A glycine lies midway along one strand of this binding site, offering a backbone to pair with and no side chain to get in the way. It belongs to the target, a YggL family protein from an unclassified Caballeronia, and the starting design was a 63-residue minibinder. Every structure and binding effect described here was computed, not measured.

Target sequence: MAKNYNRRQRKKLHLGEFQELVFRARAQLVQALDAEQIDILIDTFLEECVEANGMLVCGGINEDGLAFCVQSERLRGSATDSQREIMRQWLEGRPEFIDIEISALMDGWYGYPDD

Starting binder: MKKNISKEEFEELLEEIENKDYLRIPVPINGMVIFVKARKDSKFLKREMKEMLKEAYEKQQQQ

Computed backbone of the complex, before any changes:
């Protein structure tokens, strides 16, 4: 059988133009934050960086730092290198963070990162 | 005062992750806050969140 998938099949299988790319990021905190500071920081991050720029996110933050995964908010869309740069610039612009790391884009459905 | 998340609390959190678009979950033992902003159909993010929570729970059991 040929490997030709039609558009409906590619959409269902998340192939070709329906590939969904994602990325990961992390940063360390310069110093520990109390619970109120953490709440404000998370809210600000979600509003200014994530939601304003078409991203969705999950992650965690503790006294040592922040780590998270990102995908596009568009249904079946991919995260982009522009969004990676926006994320990097936002984190770098905040005084709370140091040692910022942003991963390359990877396939969210068929990628199996072993890091 | 309870130091650890119980198995029942852990299972409830896994269900909340599956059913809610936005979550902020304090994990008192580690001083960690887990957060998500996703859609119900954001399977990648929800899978990653559940793995993150499972790892934290397992580490708590090893201490």
């Amino acid at each position: 059988m040929a490997k030709n998938y039609n558009r409906r099949q590619r959409k269902k299988l998340h192939l070709g133009e329906f590939q969904e790319l994602v990325f990961r990021a992390r940063a360390q905190l310069v110093q520990a934050l109390d619970a109120e500071q953490i709440d404000i920081l998370i809210d600000t991050f979600l509003e200014e960086c994530v939601e304003a720029n078409g991203m969705l996110v999950c992650g965690g933050i503790n006294e040592d730092g922040l780590a998270f995964c990102v995908q596009s908010e568009r249904l079946r869309g991919s995260a982009t290198d522009s969004q990676r740069e926006i994320m990097r610039q936002w984190l770098e612009g905040r005084p709370e963070f140091i040692d910022i790391e942003i991963s390359a884009l990877m396939d969210g459905w068929y990628g199996y990162p072993d890091d | 005062m309870k130091k650890n998340i119980s198995k029942e609390e852990f299972e409830e959190l896994l269900e909340e992750i599956e059913n809610k678009d936005y979550l902020r979950i304090p994990v008192p033992i580690n001083g960690m806050v887990i957060f998500v902003k996703a859609r119900k159909d954001s399977k990648f993010l929800k899978r990653e969140m559940k793995e993150m929570l499972k790892e934290a729970y397992e580490k708590q059991q090893q201490q």

That glycine is the target's G59. The binder's second strand ran alongside it, with V33, F35 and K37 making backbone hydrogen bonds to target I61, G59 and V57. The binder's first strand faced an acidic and hydrophobic target helix, while its second helix reached toward the loop carrying target W109.

The first candidate, M32K + F44I, outperformed the start in silico and became the current lead. K32 kept the methionine's contact with target N62 and added G60. I44 left target C69, stayed against V22 and G108, and picked up E20 and W109. A smaller hydrophobic side chain may fit better beside that loop, but the two replacements were not tested separately.

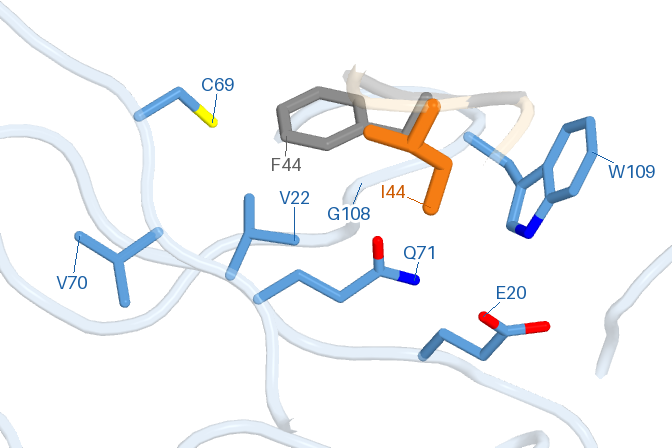
F44I near target E20, V22, C69, G108 and W109, with the old side chain gray, the new one orange and target residues blue. Here and below, any dashes link polar atoms that lie close in one sampled model; a bond that most other predictions lack is treated as absent in the text.

F35R ranked far worse and was discarded. The phenylalanine had nestled among target I42, F45, V57, G59, G60 and L66. Arginine kept the backbone bond to G59 and formed a salt bridge with target D39, but of that packing only I42 remained. An ion pair was apparently poor compensation for vacating a hydrophobic pocket.

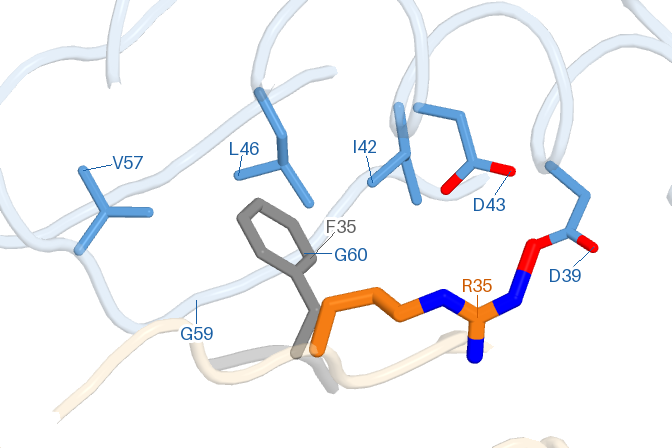
F35R with target D39, I42, V57, G59 and G60.

With K37S + R39H + L45Q, predicted affinity was much lower, and the lead stayed. S37 preserved the strand pairing, but H39 lost arginine's hydrogen bond to the backbone of target E73. Q45 hydrogen-bonded to target V57 while giving up leucine's packing against V57 and C69. Putting an amide on this largely nonpolar patch may have contributed.

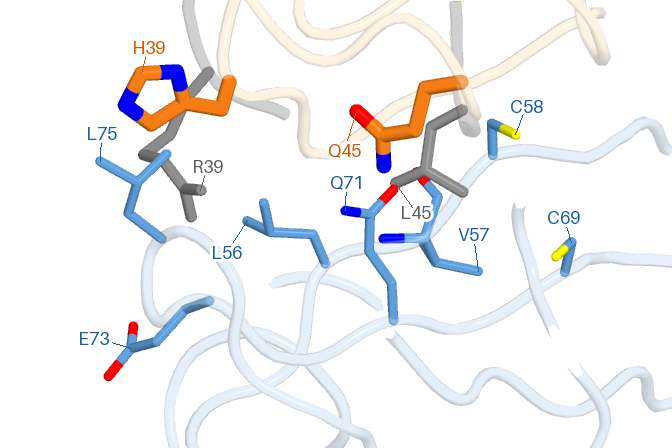
L45Q and R39H with target L56, V57, C58, C69 and E73.

I34R + E48Q underperformed badly in silico and was dropped. No reliable binding pose emerged. I34 had only grazed target G59 and G60, whereas E48 had formed a salt bridge with the target's R24. Glutamine cannot supply that charge, although the added arginine could also have been responsible.

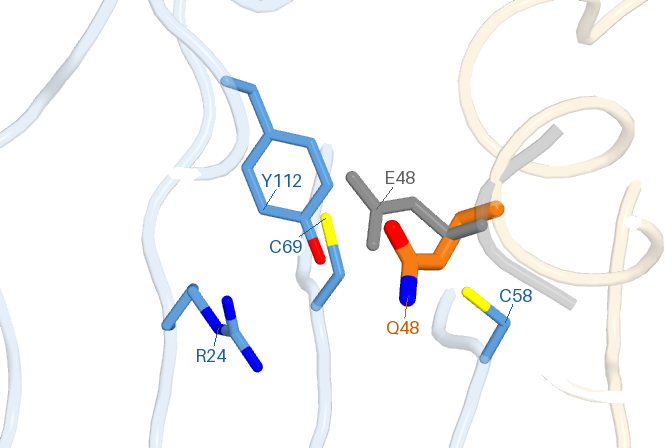
E48Q with target R24, C58, C69 and Y112.

M1L was predicted to be beneficial and gave the next lead. Neither residue touched the target consistently at this stage. Binder I44 gained a contact with target Y112, but the contacts offer no clear explanation.

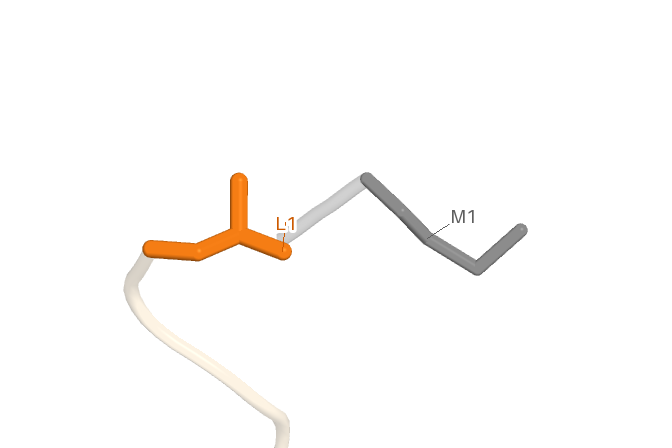
M1L, with the old binder laid onto the new pose and no target residue near enough to draw.

Predicted affinity fell sharply with V33I + R39M + I44L, so it was set aside. I33 lost valine's packing on target I38 and I42 and its backbone bond to I61. M39 no longer held target L56 or E73, and L44 kept G108 and W109 but lost Y112. Two replacements were chemically conservative, yet contacts thinned at all three positions.

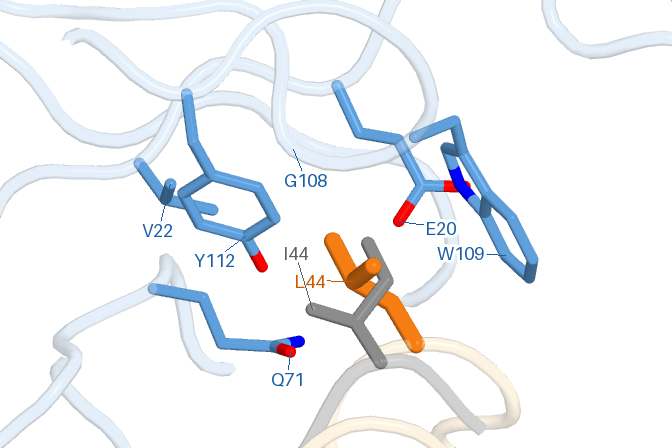
I44L with target V22, G108, W109 and Y112.

P26I + G31D + M49G ranked better and took over as the current lead. Where proline had made no lasting contact, I26 lay against I42, D43 and L46 on the target helix. The binder's R24 shifted from target D39 and I42 toward L46 and E51. D31 only brushed target N62, and G49 gave up most of methionine's contact with C58. The new helix packing is a plausible source of the gain, though it was not isolated.

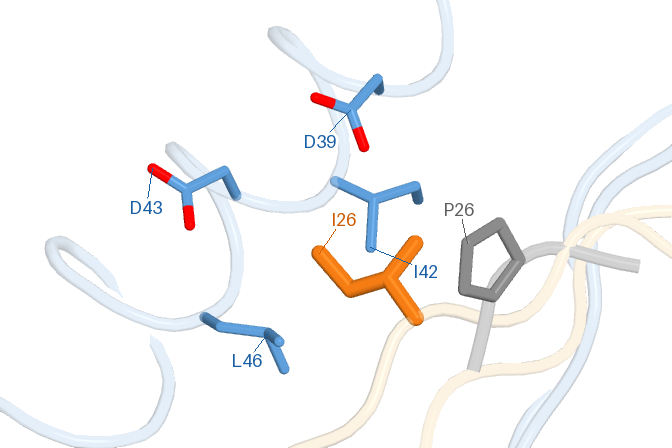
P26I with target D39, I42, D43 and L46, the old binder laid onto the new pose.

E8K + P28L + I29V + R39K outperformed that lead in silico and replaced it. K39 did what arginine had been doing by then, resting on target L56 and forming a salt bridge with E73. Binder positions 8 and 29 stayed out of the interface, and L28 just reached target A35. Elsewhere, binder K32 gained packing on target G60 and binder R47 a hydrogen bond to the G108 backbone. These small changes did not single out a cause.

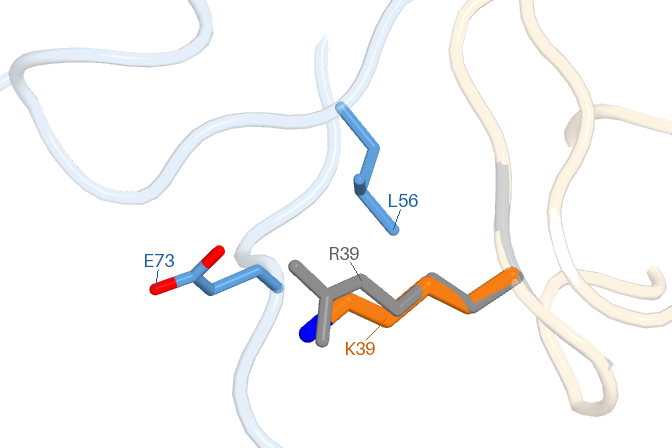
R39K with target L56 and E73.

F35N was predicted to be strongly deleterious and was not kept. The ring's broad contacts, which now included target F68, shrank to a light touch on I42. The backbone bond to G59 disappeared and the binder shifted. Asparagine was probably too short and polar to fill the pocket.

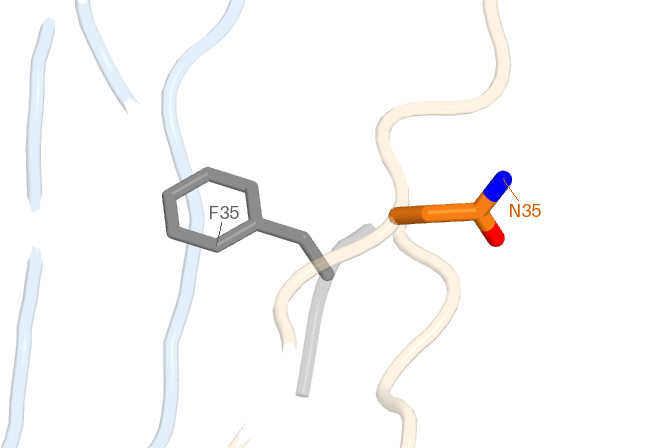
F35N, with the old binder laid onto the new pose and no target residue near enough to draw.

For K32Q + V36L, the prediction was neutral, leaving the lead in place. Q32 only skimmed target G60, where lysine had packed, and L36 sat on target C58 as valine had. Both positions seemed to have some latitude.

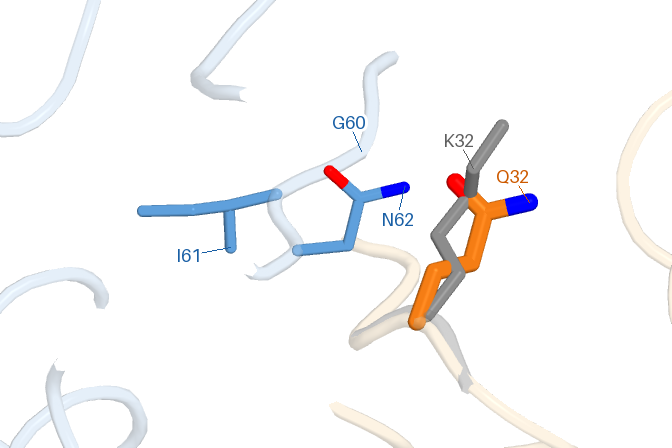
K32Q with target G60, I61 and N62.

R24H + F35Q ranked far below the lead and was rejected. The complex had no dependable pose. The binder's R24 had formed salt bridges with target D43 and E51, which a shorter, mostly uncharged histidine would struggle to maintain. Glutamine also put a polar group in place of the F35 ring, echoing the earlier losses there.

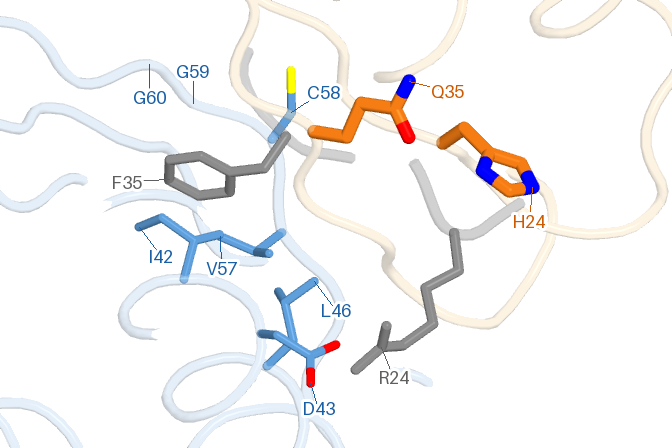
F35Q and R24H with target I42, D43, L46, V57 and G59, the variant laid onto the earlier design's pose.

R24Q + L28D + A38K + E48T also underperformed by a wide margin in silico and went no further. Q24 lost the salt bridges to target D43 and E51, while T48 lost the one to the target's R24 and packed on C69. D28 and K38 found no stable partners. The pose moved, pulling binder I26 off target I42 and D43. Removing charge pairs from both sides of the site may have loosened it.

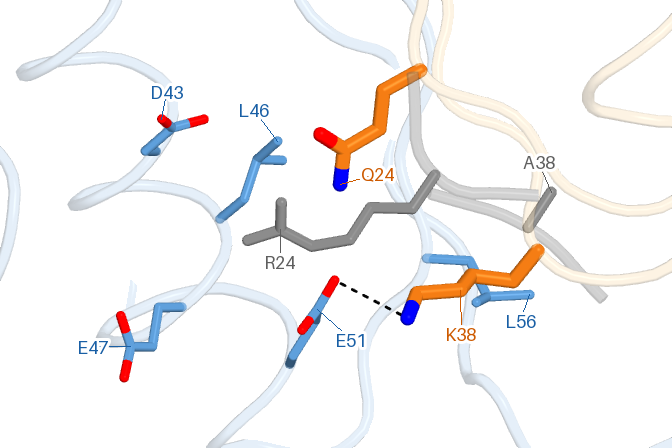
R24Q and A38K with target D43, L46, E51 and L56.

K43E was predicted to be neutral, and the lead kept its lysine. Glutamate leaned on target W109 just as lysine had, suggesting that this contact depended little on charge.

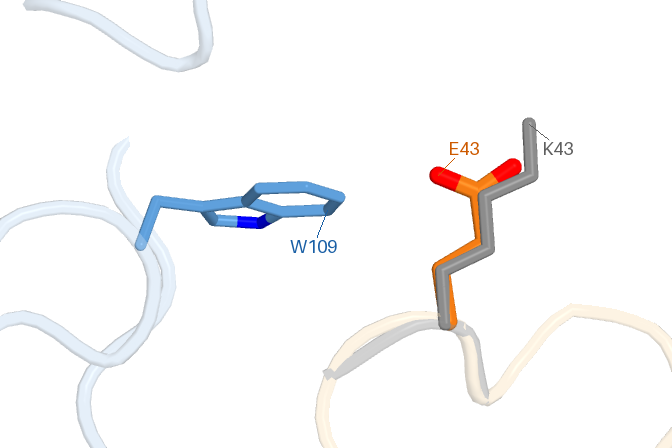
K43E with target W109.

The candidate V33F + A38L + R47P had far lower predicted affinity and was abandoned. It yielded no trustworthy pose. Phenylalanine might crowd the space valine occupied by target I38 and I61, and proline could distort the binder helix while removing arginine's bond to target G108. Neither idea could be checked against contacts.

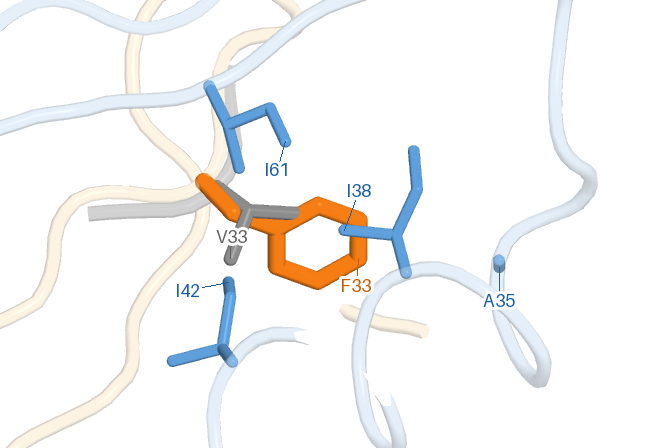
V33F with target A35, I38, I42 and I61.

V33L + I34F + L45K + G49A ranked much worse and did not displace the lead. Again the binder could not be placed with confidence. L45 had covered target L56, V57, C58, C69 and Q71, so lysine would bring a charge onto a mostly nonpolar surface. The two changes in the pairing strand were also possible causes.

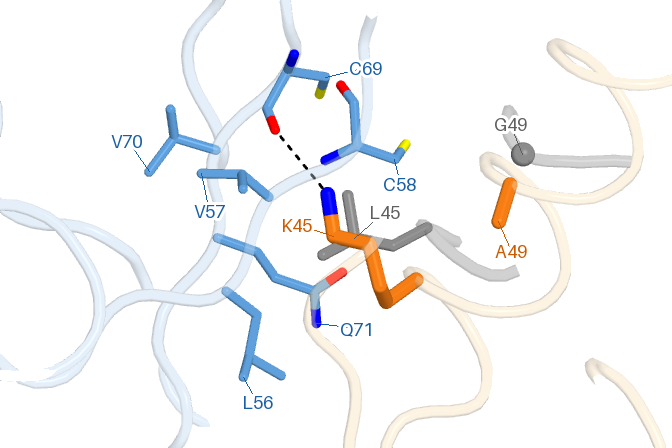
L45K and G49A with target L56, V57, C58, C69 and Q71.

On its own, I44E was predicted to be highly deleterious and was discarded. Glutamate kept the contact with target G108 but lost W109, and binder K39 lost its salt bridge to target E73. Position 44 appeared to need a nonpolar side chain beside the tryptophan, and nearby target E20 may also have repelled an acid.

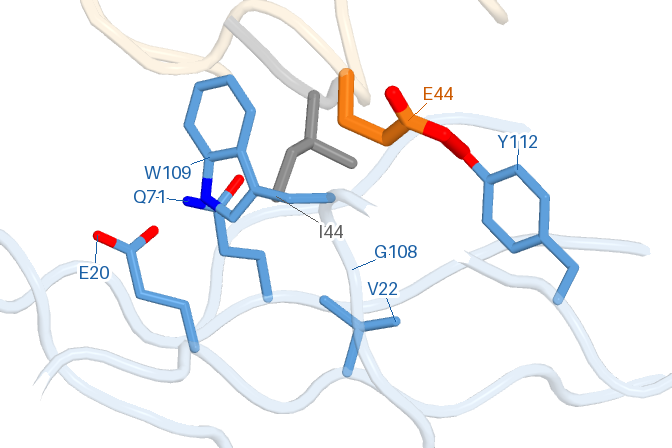
I44E with target E20, V22, G108 and W109.

I34F + I44E likewise fell far short of the lead in silico and was not adopted. This time no credible pose formed. A ring at binder position 34, which had hardly touched the target, did not rescue the glutamate.

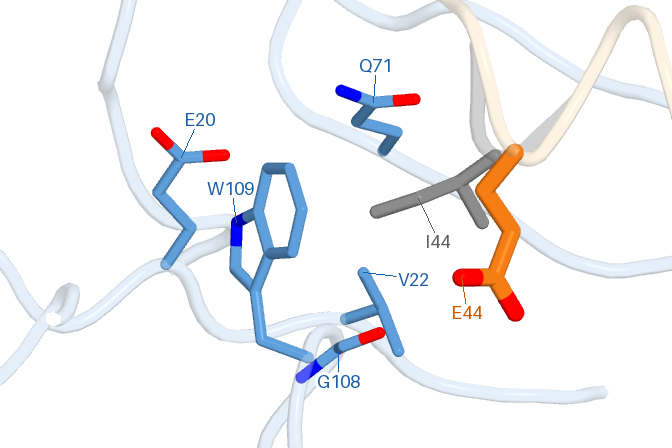
I44E with target E20, V22, Q71, G108 and W109.

R24E + F35Y + V36I + E48D ranked far worse, leaving the lead unchanged. E24 lost the salt bridges to target D43 and E51, presenting a like charge instead. Y35 kept target V57, F68 and the G59 backbone bond and reached L46, but lost I42, F45 and L66. I36 barely met target C58, and D48 traded the salt bridge with target R24 for a hydrogen bond to Y112. With so much disrupted, tyrosine could not be judged alone.

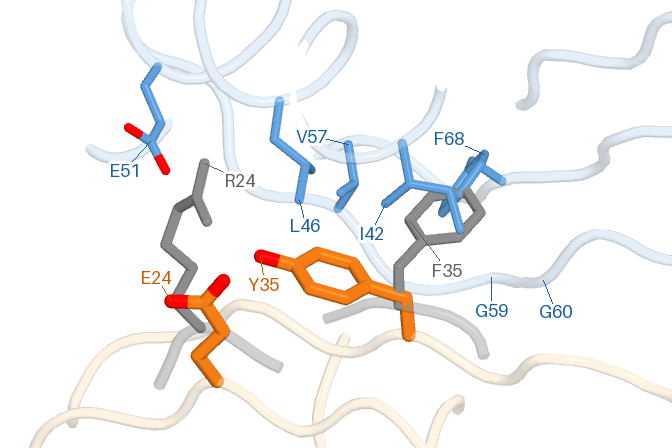
F35Y and R24E with target I42, L46, E51, V57 and F68.

The best design overall therefore carried M1L + E8K + P26I + P28L + I29V + G31D + M32K + R39K + F44I + M49G. It ranked far better than the start and had a confidently predicted interface, in which binder L1 now packed on target A35, I38 and N62.

Final binder: LKKNISKKEFEELLEEIENKDYLRIIVLVNDKVIFVKAKKDSKILKREGKEMLKEAYEKQQQQ

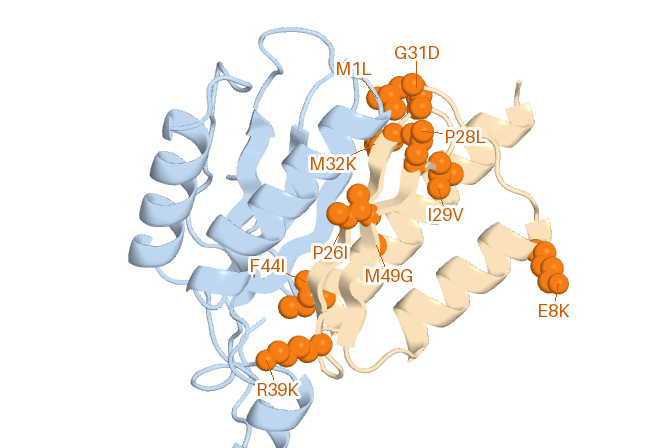
The final complex, with the target pale blue, the binder pale orange and side chains that differ from the start as orange spheres.

For this target, the predictions favor a binder strand paired with target V57, G59 and I61, with phenylalanine at binder position 35 filling the neighboring hydrophobic pocket. They also favor isoleucine at 44 against target G108 and W109. On weaker evidence from combined replacements, they favor valine at 33, isoleucine at 26 against the target helix, and leucine at 45 over target L56 through C58.

Around that core, the favored designs matched charges: binder R24 with target D43 and E51, binder K37 with target E51, binder K39 with target E73, and binder E48 with target R24. Binder positions 32, 36 and 43 tolerated the alternatives tried in neutral candidates. The predictions argue most directly against arginine or asparagine at 35 and glutamate at 44, and more tentatively against polar residues at 45, larger ones at 33 or 34, and breaking the salt bridges at 24 and 48.